The target is the non-specific lipid-transfer protein P3-like, from Anacardiaceae.

Target sequence: MSSARLIVVFMTLLSLISRPAMGDAPTCDFVVLQLNPCLSYLMKSDAAPQSGCCSGVNNLKVYSDDQTARRTICQCIEQAAQTYTMIDYSLIGGLPQKCGVSLQLPHVTPGFDCSKA

Starting binder: MSKIEELLEALEEALEVLEEDIEKASDKDMQTIANFLRVMAYKMDEVEEALEELDEDDEESREELEEKIELAIDLIESFIEFVERRIRQ

Predicted starting complex, target first:
């Protein structure tokens, strides 16, 4: 019973994906939502990223093979980091490795040129 | 009764809430919703693959499936929170 219902709900949601013309790149709203749980780590309040942070990083790996998407993610992170003055930028580039996620993030600093990502 | 069965039930419940909430979403949020759905499709594919490869006598196989389900639930809960917050605006 539960398995059949799970399949029906999943198939319904999949039909929504096949309808929208998806851009190659995520919105900054999406990127920021995935990385918000990382803020306490990036501000050095936590010694390591919490599970919610690493789950968000993991979600972004679907874009790892798309250069346009990687550059968009870079730009979103750079813009968000300018909003939070306590961010330790040196922690950003190593975050996927700390979470065990295959995703390349550049060493983002204020004004970083994401066209080189 | 297994942890896997509990996680699958939680996943189903989360998907039902999400399905109802998506019907209420506005057109302005559709691109961000599409981003969530794309990632969710990848997560559900990973759960399905791990379920097909499940060896119930192998602890590592069980833990892999449990991890995939937990990651899917985490995404769906974040998705629900986004949609519900936007509905209230």

All structures and binding changes here are computed predictions, not measurements.

## Trial 1

Problem: Is predicted binding lost with N35Y+R38M?

Solution: Yes, it declines sharply, and the starting design stays. On the binder's second helix, N35 hydrogen-bonds to the side chain and backbone of target T27, in a loop. Tyrosine trades these bonds for one to the target's A25 backbone. M38 keeps the contact with target Y63, so the lost T27 bonds are the likelier cause.

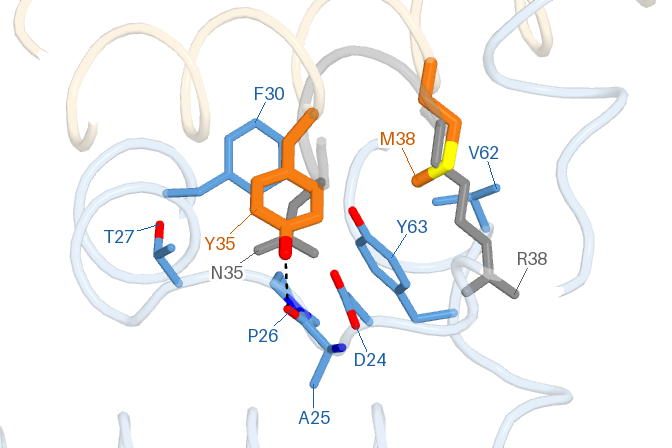
N35Y+R38M near target A25, T27, F30 and Y63, with old side chains gray, new ones orange and target residues blue. The close-ups each come from a single predicted structure, whose polar contacts are dashed; the text follows the consensus of the predictions, so the two can differ.

## Trial 2

Problem: Claim: E12D+E19Q+Q31E+V39I is a better predicted binder than the starting design. Agree or disagree?

Solution: Disagree; it is predicted to bind worse and is dropped. The shorter D12 loses the salt bridge to target R5, and Q19 leaves target T12. E31 and I39 keep their partners, but binder E46 loses its salt bridge to target K61. No single replacement can be blamed.

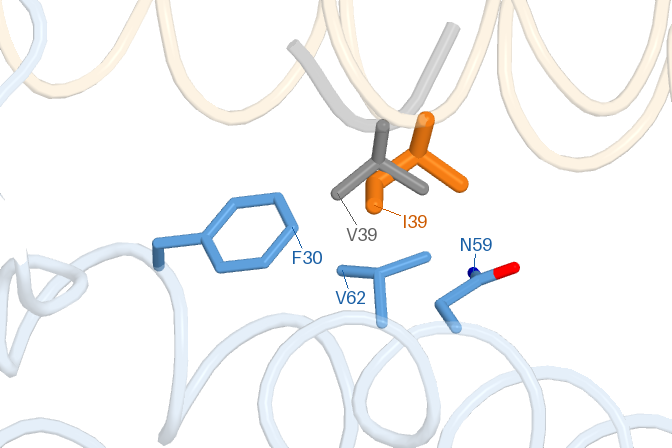
V39I beside target F30, N59 and V62.

## Trial 3

Problem: With L18V+E48L+L71A, would the modelled binder hold the target more firmly?

Solution: No, about as firmly as before, so nothing is kept. Position 18 grazes target L16 instead of L13, position 48 still has no stable partner, and the small A71 gives up target S55. Gains elsewhere, including a salt bridge from binder R86 to target D29, may offset lost packing.

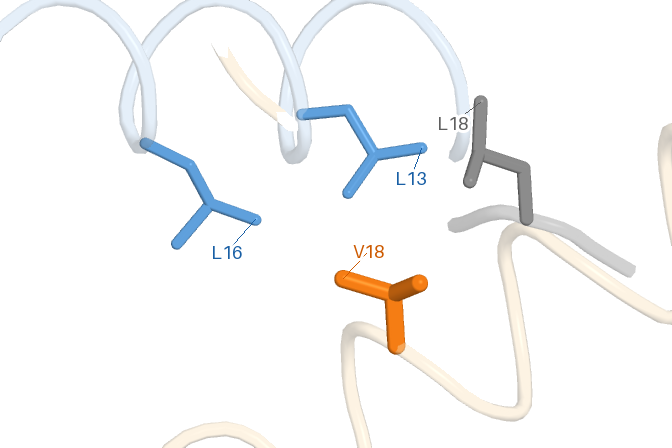
L18V near target L13 and L16, with the old binder overlaid on the new pose.

## Trial 4

Problem: With Q31R+E81A, is binding tightened or loosened?

Solution: Tightened, by the prediction, and this becomes the best design so far. R31 rests against target T27 as glutamine does, and position 81 has no lasting target contact either way. The contacts do not explain the gain, though a less negative binder might suit the target's acidic D24 and D29.

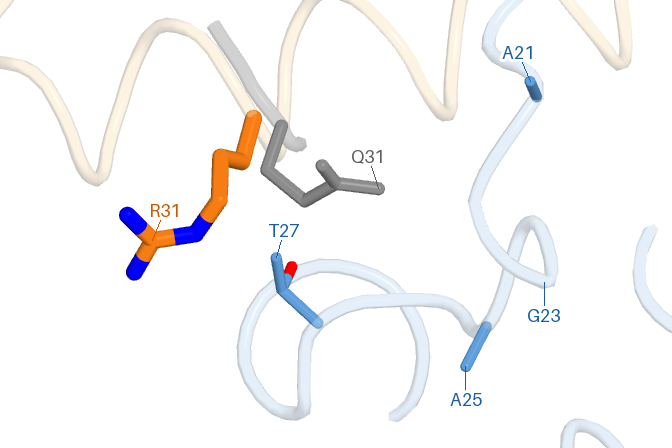
Q31R near target A21, G23, A25 and T27.

## Trial 5

Problem: Does K28E+T32F cost the binder predicted affinity?

Solution: Yes, a great deal, and the pair is discarded. E28 turns a salt bridge with target D29 into a meeting of like charges. F32 lies against target D29, F30 and L33, but lacks the hydroxyl with which threonine bonds to target T27. Binder F82 also loses target L33. Either replacement could contribute.

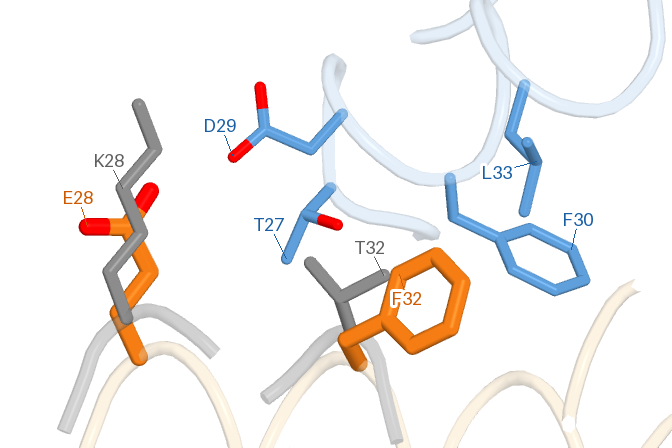
K28E+T32F beside target T27, D29, F30 and L33.

## Trial 6

Problem: Claim: L15E+E19R+E48L improves on the best design so far. Agree or disagree?

Solution: Agree, it is predicted to bind better, and all three replacements carry forward. From the binder's first helix, E15 now meets target T12 and R19 reaches target L16. On the second, L48 gains target S3 and I7. Broader packing along this largely hydrophobic target helix probably helps, since even charged side chains can pack through their carbon stems.

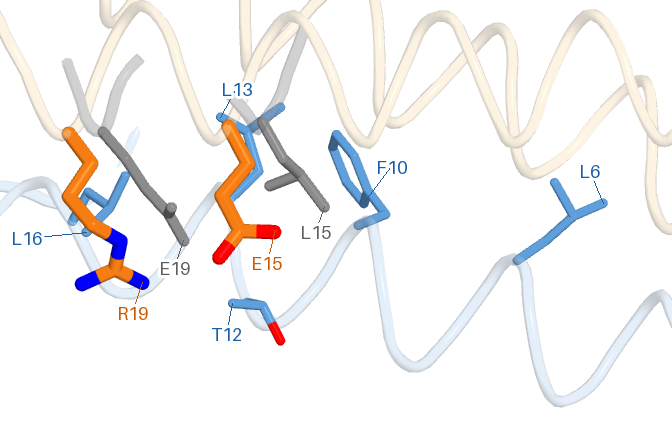
L15E+E19R near target L6, T12, L13 and L16.

## Trial 7

Problem: Would E12N+N35Q+K43Q+R86H give a firmer hold in the model?

Solution: No, a far weaker one, and the set is rejected. N12 and H86 lose salt bridges to target R5 and D29, respectively, and Q43 bonds to target N59 but no longer N58. The longer Q35 bonds to target G23 and Y63 instead of T27. This echoes N35Y, although the other losses cloud the comparison.

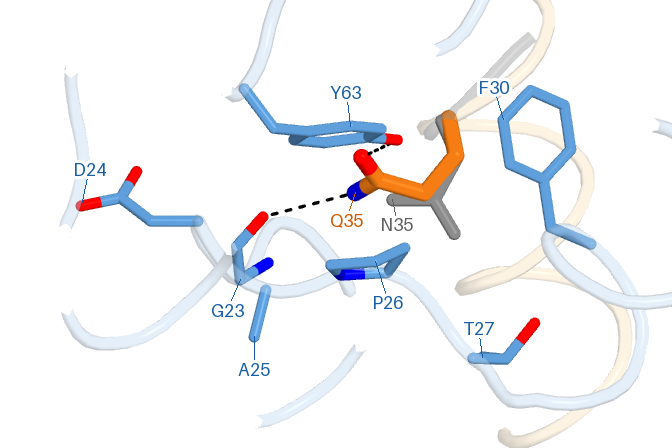
N35Q among target G23, P26, T27, F30 and Y63.

## Trial 8

Problem: Does E9D+M30R tighten or loosen computed binding?

Solution: Seemingly neither, so the best design so far stands. Binder position 9 stays out of the interface, while R30 only brushes target I17, against which methionine packs. Binder I33 picks up I17, perhaps compensating, although binder I22 loses target L16 and I17.

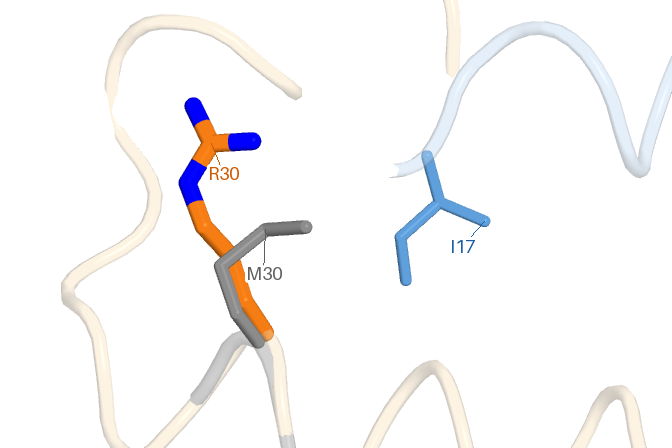
M30R beside target I17.

## Trial 9

Problem: Is binding lost with L8M+E12K?

Solution: No, it is predicted to be preserved, though the pair is not adopted. M8 keeps leucine's contacts with target R5 and L6. K12 still touches target V9 but puts a positive charge beside R5. Either the former salt bridge is dispensable, or new packing on target L6 and F10 makes up for it.

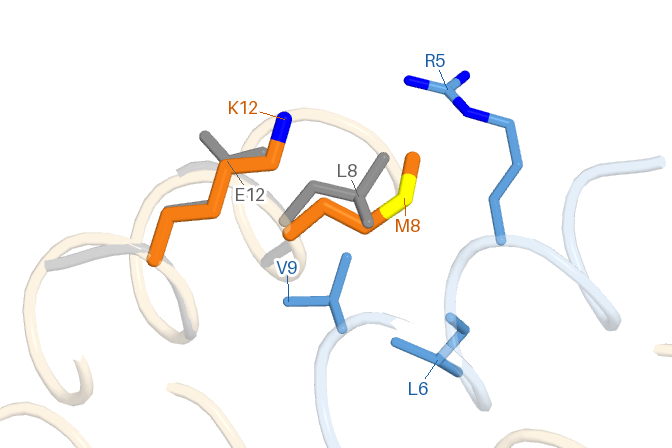
L8M+E12K beside target R5, L6 and V9.

## Trial 10

Problem: Claim: L8F+V39A+L75R outperforms the best design so far. Agree or disagree?

Solution: Disagree; it is expected to bind far worse and is set aside. Beforehand, L8 contacts target R5 and L6, V39 sits among target F30, N59 and V62, and L75 meets N59. The variant cannot be placed reliably, so its contacts are unknown. Alanine may leave a cavity, and arginine may bury a charge.

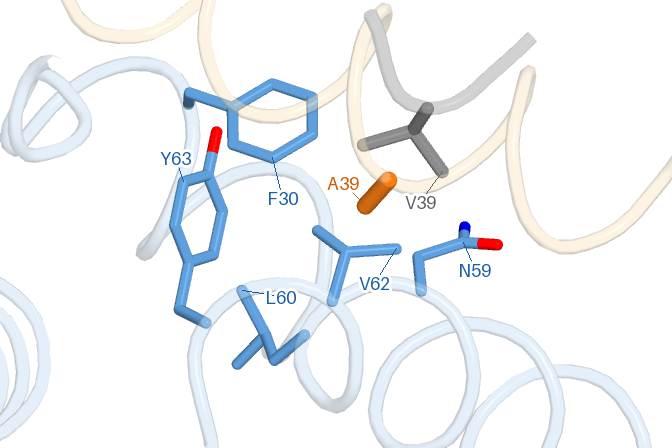
V39A near target F30, N59 and V62, with the variant overlaid on the earlier design's pose.

## Trial 11

Problem: Would a binder carrying A41F+D74L+L75Q+F82K be expected to hold on more firmly?

Solution: No, much less firmly, and it is not kept. The original A41, L75 and F82 touch target F10, N59 and L33, respectively, and D74 hydrogen-bonds to target S55. No trustworthy arrangement emerges for the variant. Crowding at position 41 and swapped polarity along the binder's third helix are only possible explanations.

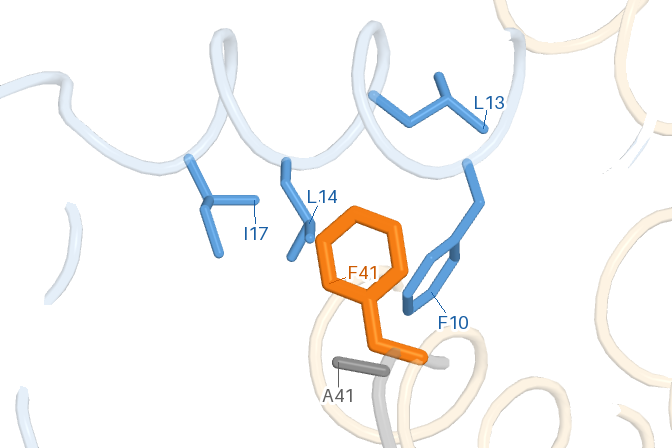
A41F near target F10, L13, L14 and I17.

## Trial 12

Problem: With M44I+L71Y, is modelled binding tighter or looser?

Solution: Apparently neither, and the design stays unchanged. I44 preserves methionine's hydrophobic contact with target F10, while Y71 keeps target S55 and adds N58. Both alanine and tyrosine at position 71 appear in neutral trials, suggesting that size matters little there.

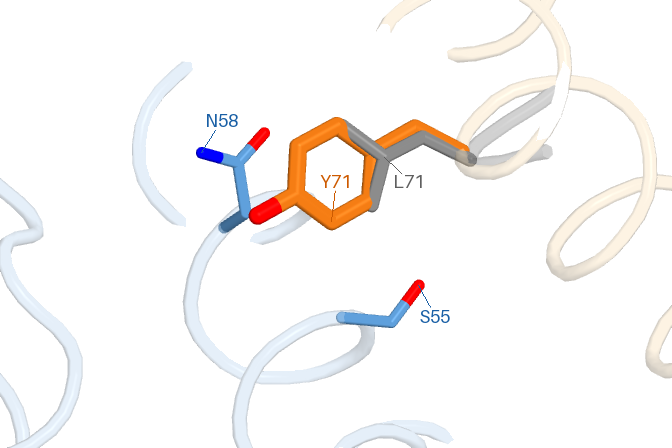
L71Y beside target S55 and N58.

## Trial 13

Problem: Does predicted binding suffer with E15L+K43H?

Solution: Yes, it declines, so E15 and K43 remain. L15 contacts target V9 and L13 instead of T12. Histidine, like glutamine earlier, keeps the hydrogen bond to target N59 but loses N58. Lysine's reach may be needed to serve both, though neither trial isolates it.

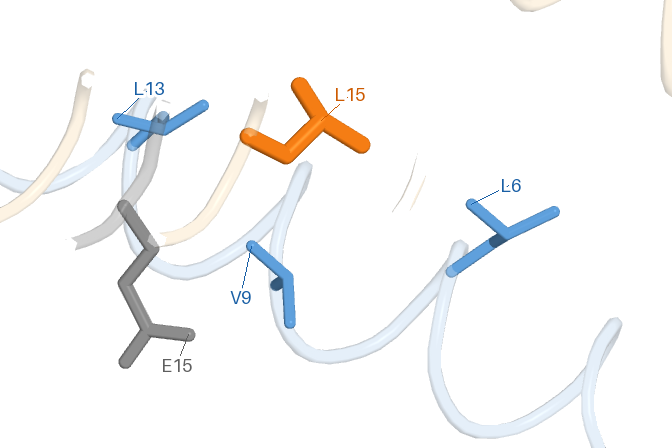
E15L near target L6, V9 and L13, with the old binder overlaid on the new pose.

## Trial 14

Problem: Claim: E12K+V39L is a better predicted binder than the best design so far. Agree or disagree?

Solution: Disagree; it comes out far worse and is dropped. K12 loses the salt bridge to target R5, L39 loses target F30, and binder E46 and L71 part from target K61 and S55. Since E12K is tolerated alongside L8M, suspicion falls on leucine fitting poorly into valine's space.

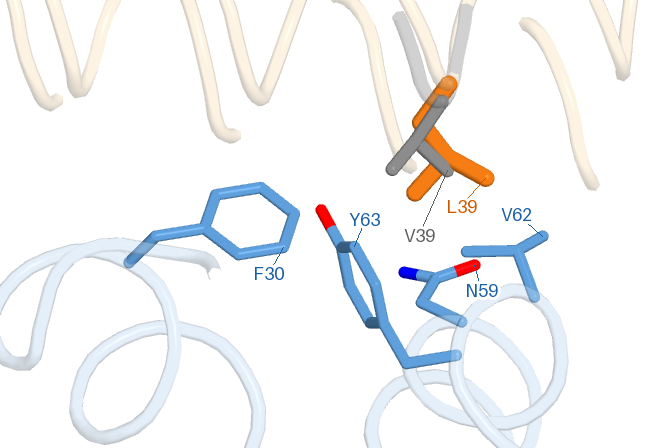
V39L among target F30, N59, V62 and Y63.

## Trial 15

Problem: Would L11W+L18K make the computed grip firmer?

Solution: No, less firm, so both leucines stay. L11 lies against target V9, and L18 against target L13 and L16. Neither replacement keeps a stable contact, and the binder shifts, losing other first-helix contacts. This nonpolar surface seems to suit leucine better than a bulky ring or a charge.

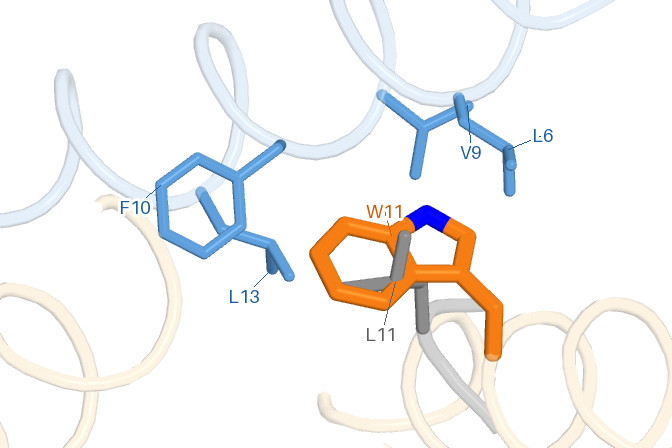
L11W near target L6, V9, F10 and L13.

## Trial 16

Problem: With K28E+N35D+A41G+E63A, is binding tightened or loosened?

Solution: Tightened, according to the model, and all four replacements are kept. D35, close to asparagine in size, retains the bonds to target T27 and the packing on P26 and F30. E28 loses the salt bridge to target D29, G41 only skims target F10, and binder position 63 stays out of contact. Binder I33 gains target I17, but the contacts do not clearly explain the improvement. The tolerance of K28E here points to T32F as the likelier problem in trial 5.

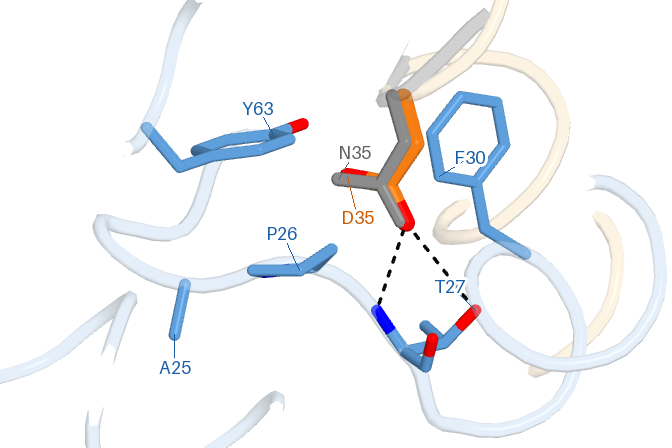
N35D beside target P26, T27, F30 and Y63.

## What this target wants

The best design overall carries L15E+E19R+K28E+Q31R+N35D+A41G+E48L+E63A+E81A. It is predicted to bind far better than the start, with a confidently modelled interface.

Final binder: MSKIEELLEALEEAEEVLREDIEKASDEDMRTIADFLRVMGYKMDEVLEALEELDEDDEESRAELEEKIELAIDLIESFIAFVERRIRQ

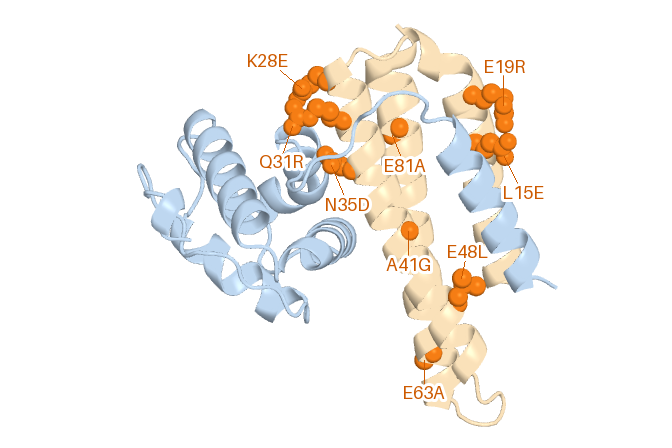
The final complex, with the target pale blue, the binder pale orange and side chains that differ from the start as orange spheres.

The predictions favor broad hydrophobic cover of the target from L6 to I17, supplied by binder L7, L8, L11, L18, L37, M40, M44 and L48. At the target's T27, they favor short hydrogen-bonding side chains: threonine at binder position 32, and aspartate or asparagine at 35. Binder F36 and F82 provide aromatic packing around target F30 and L33, while a compact valine at 39 fits among target F30, N59 and V62. Binder K43, E46 and D74 supply polar partners for target N58 and N59, K61 and S55, respectively.

Because every trial combines replacements, these preferences are inferences. Binder positions 12, 28 and 71 appear more forgiving. The predictions argue against larger side chains at 32 and 35, resizing V39, shortening K43, and putting bulk or charge in place of L11 and L18.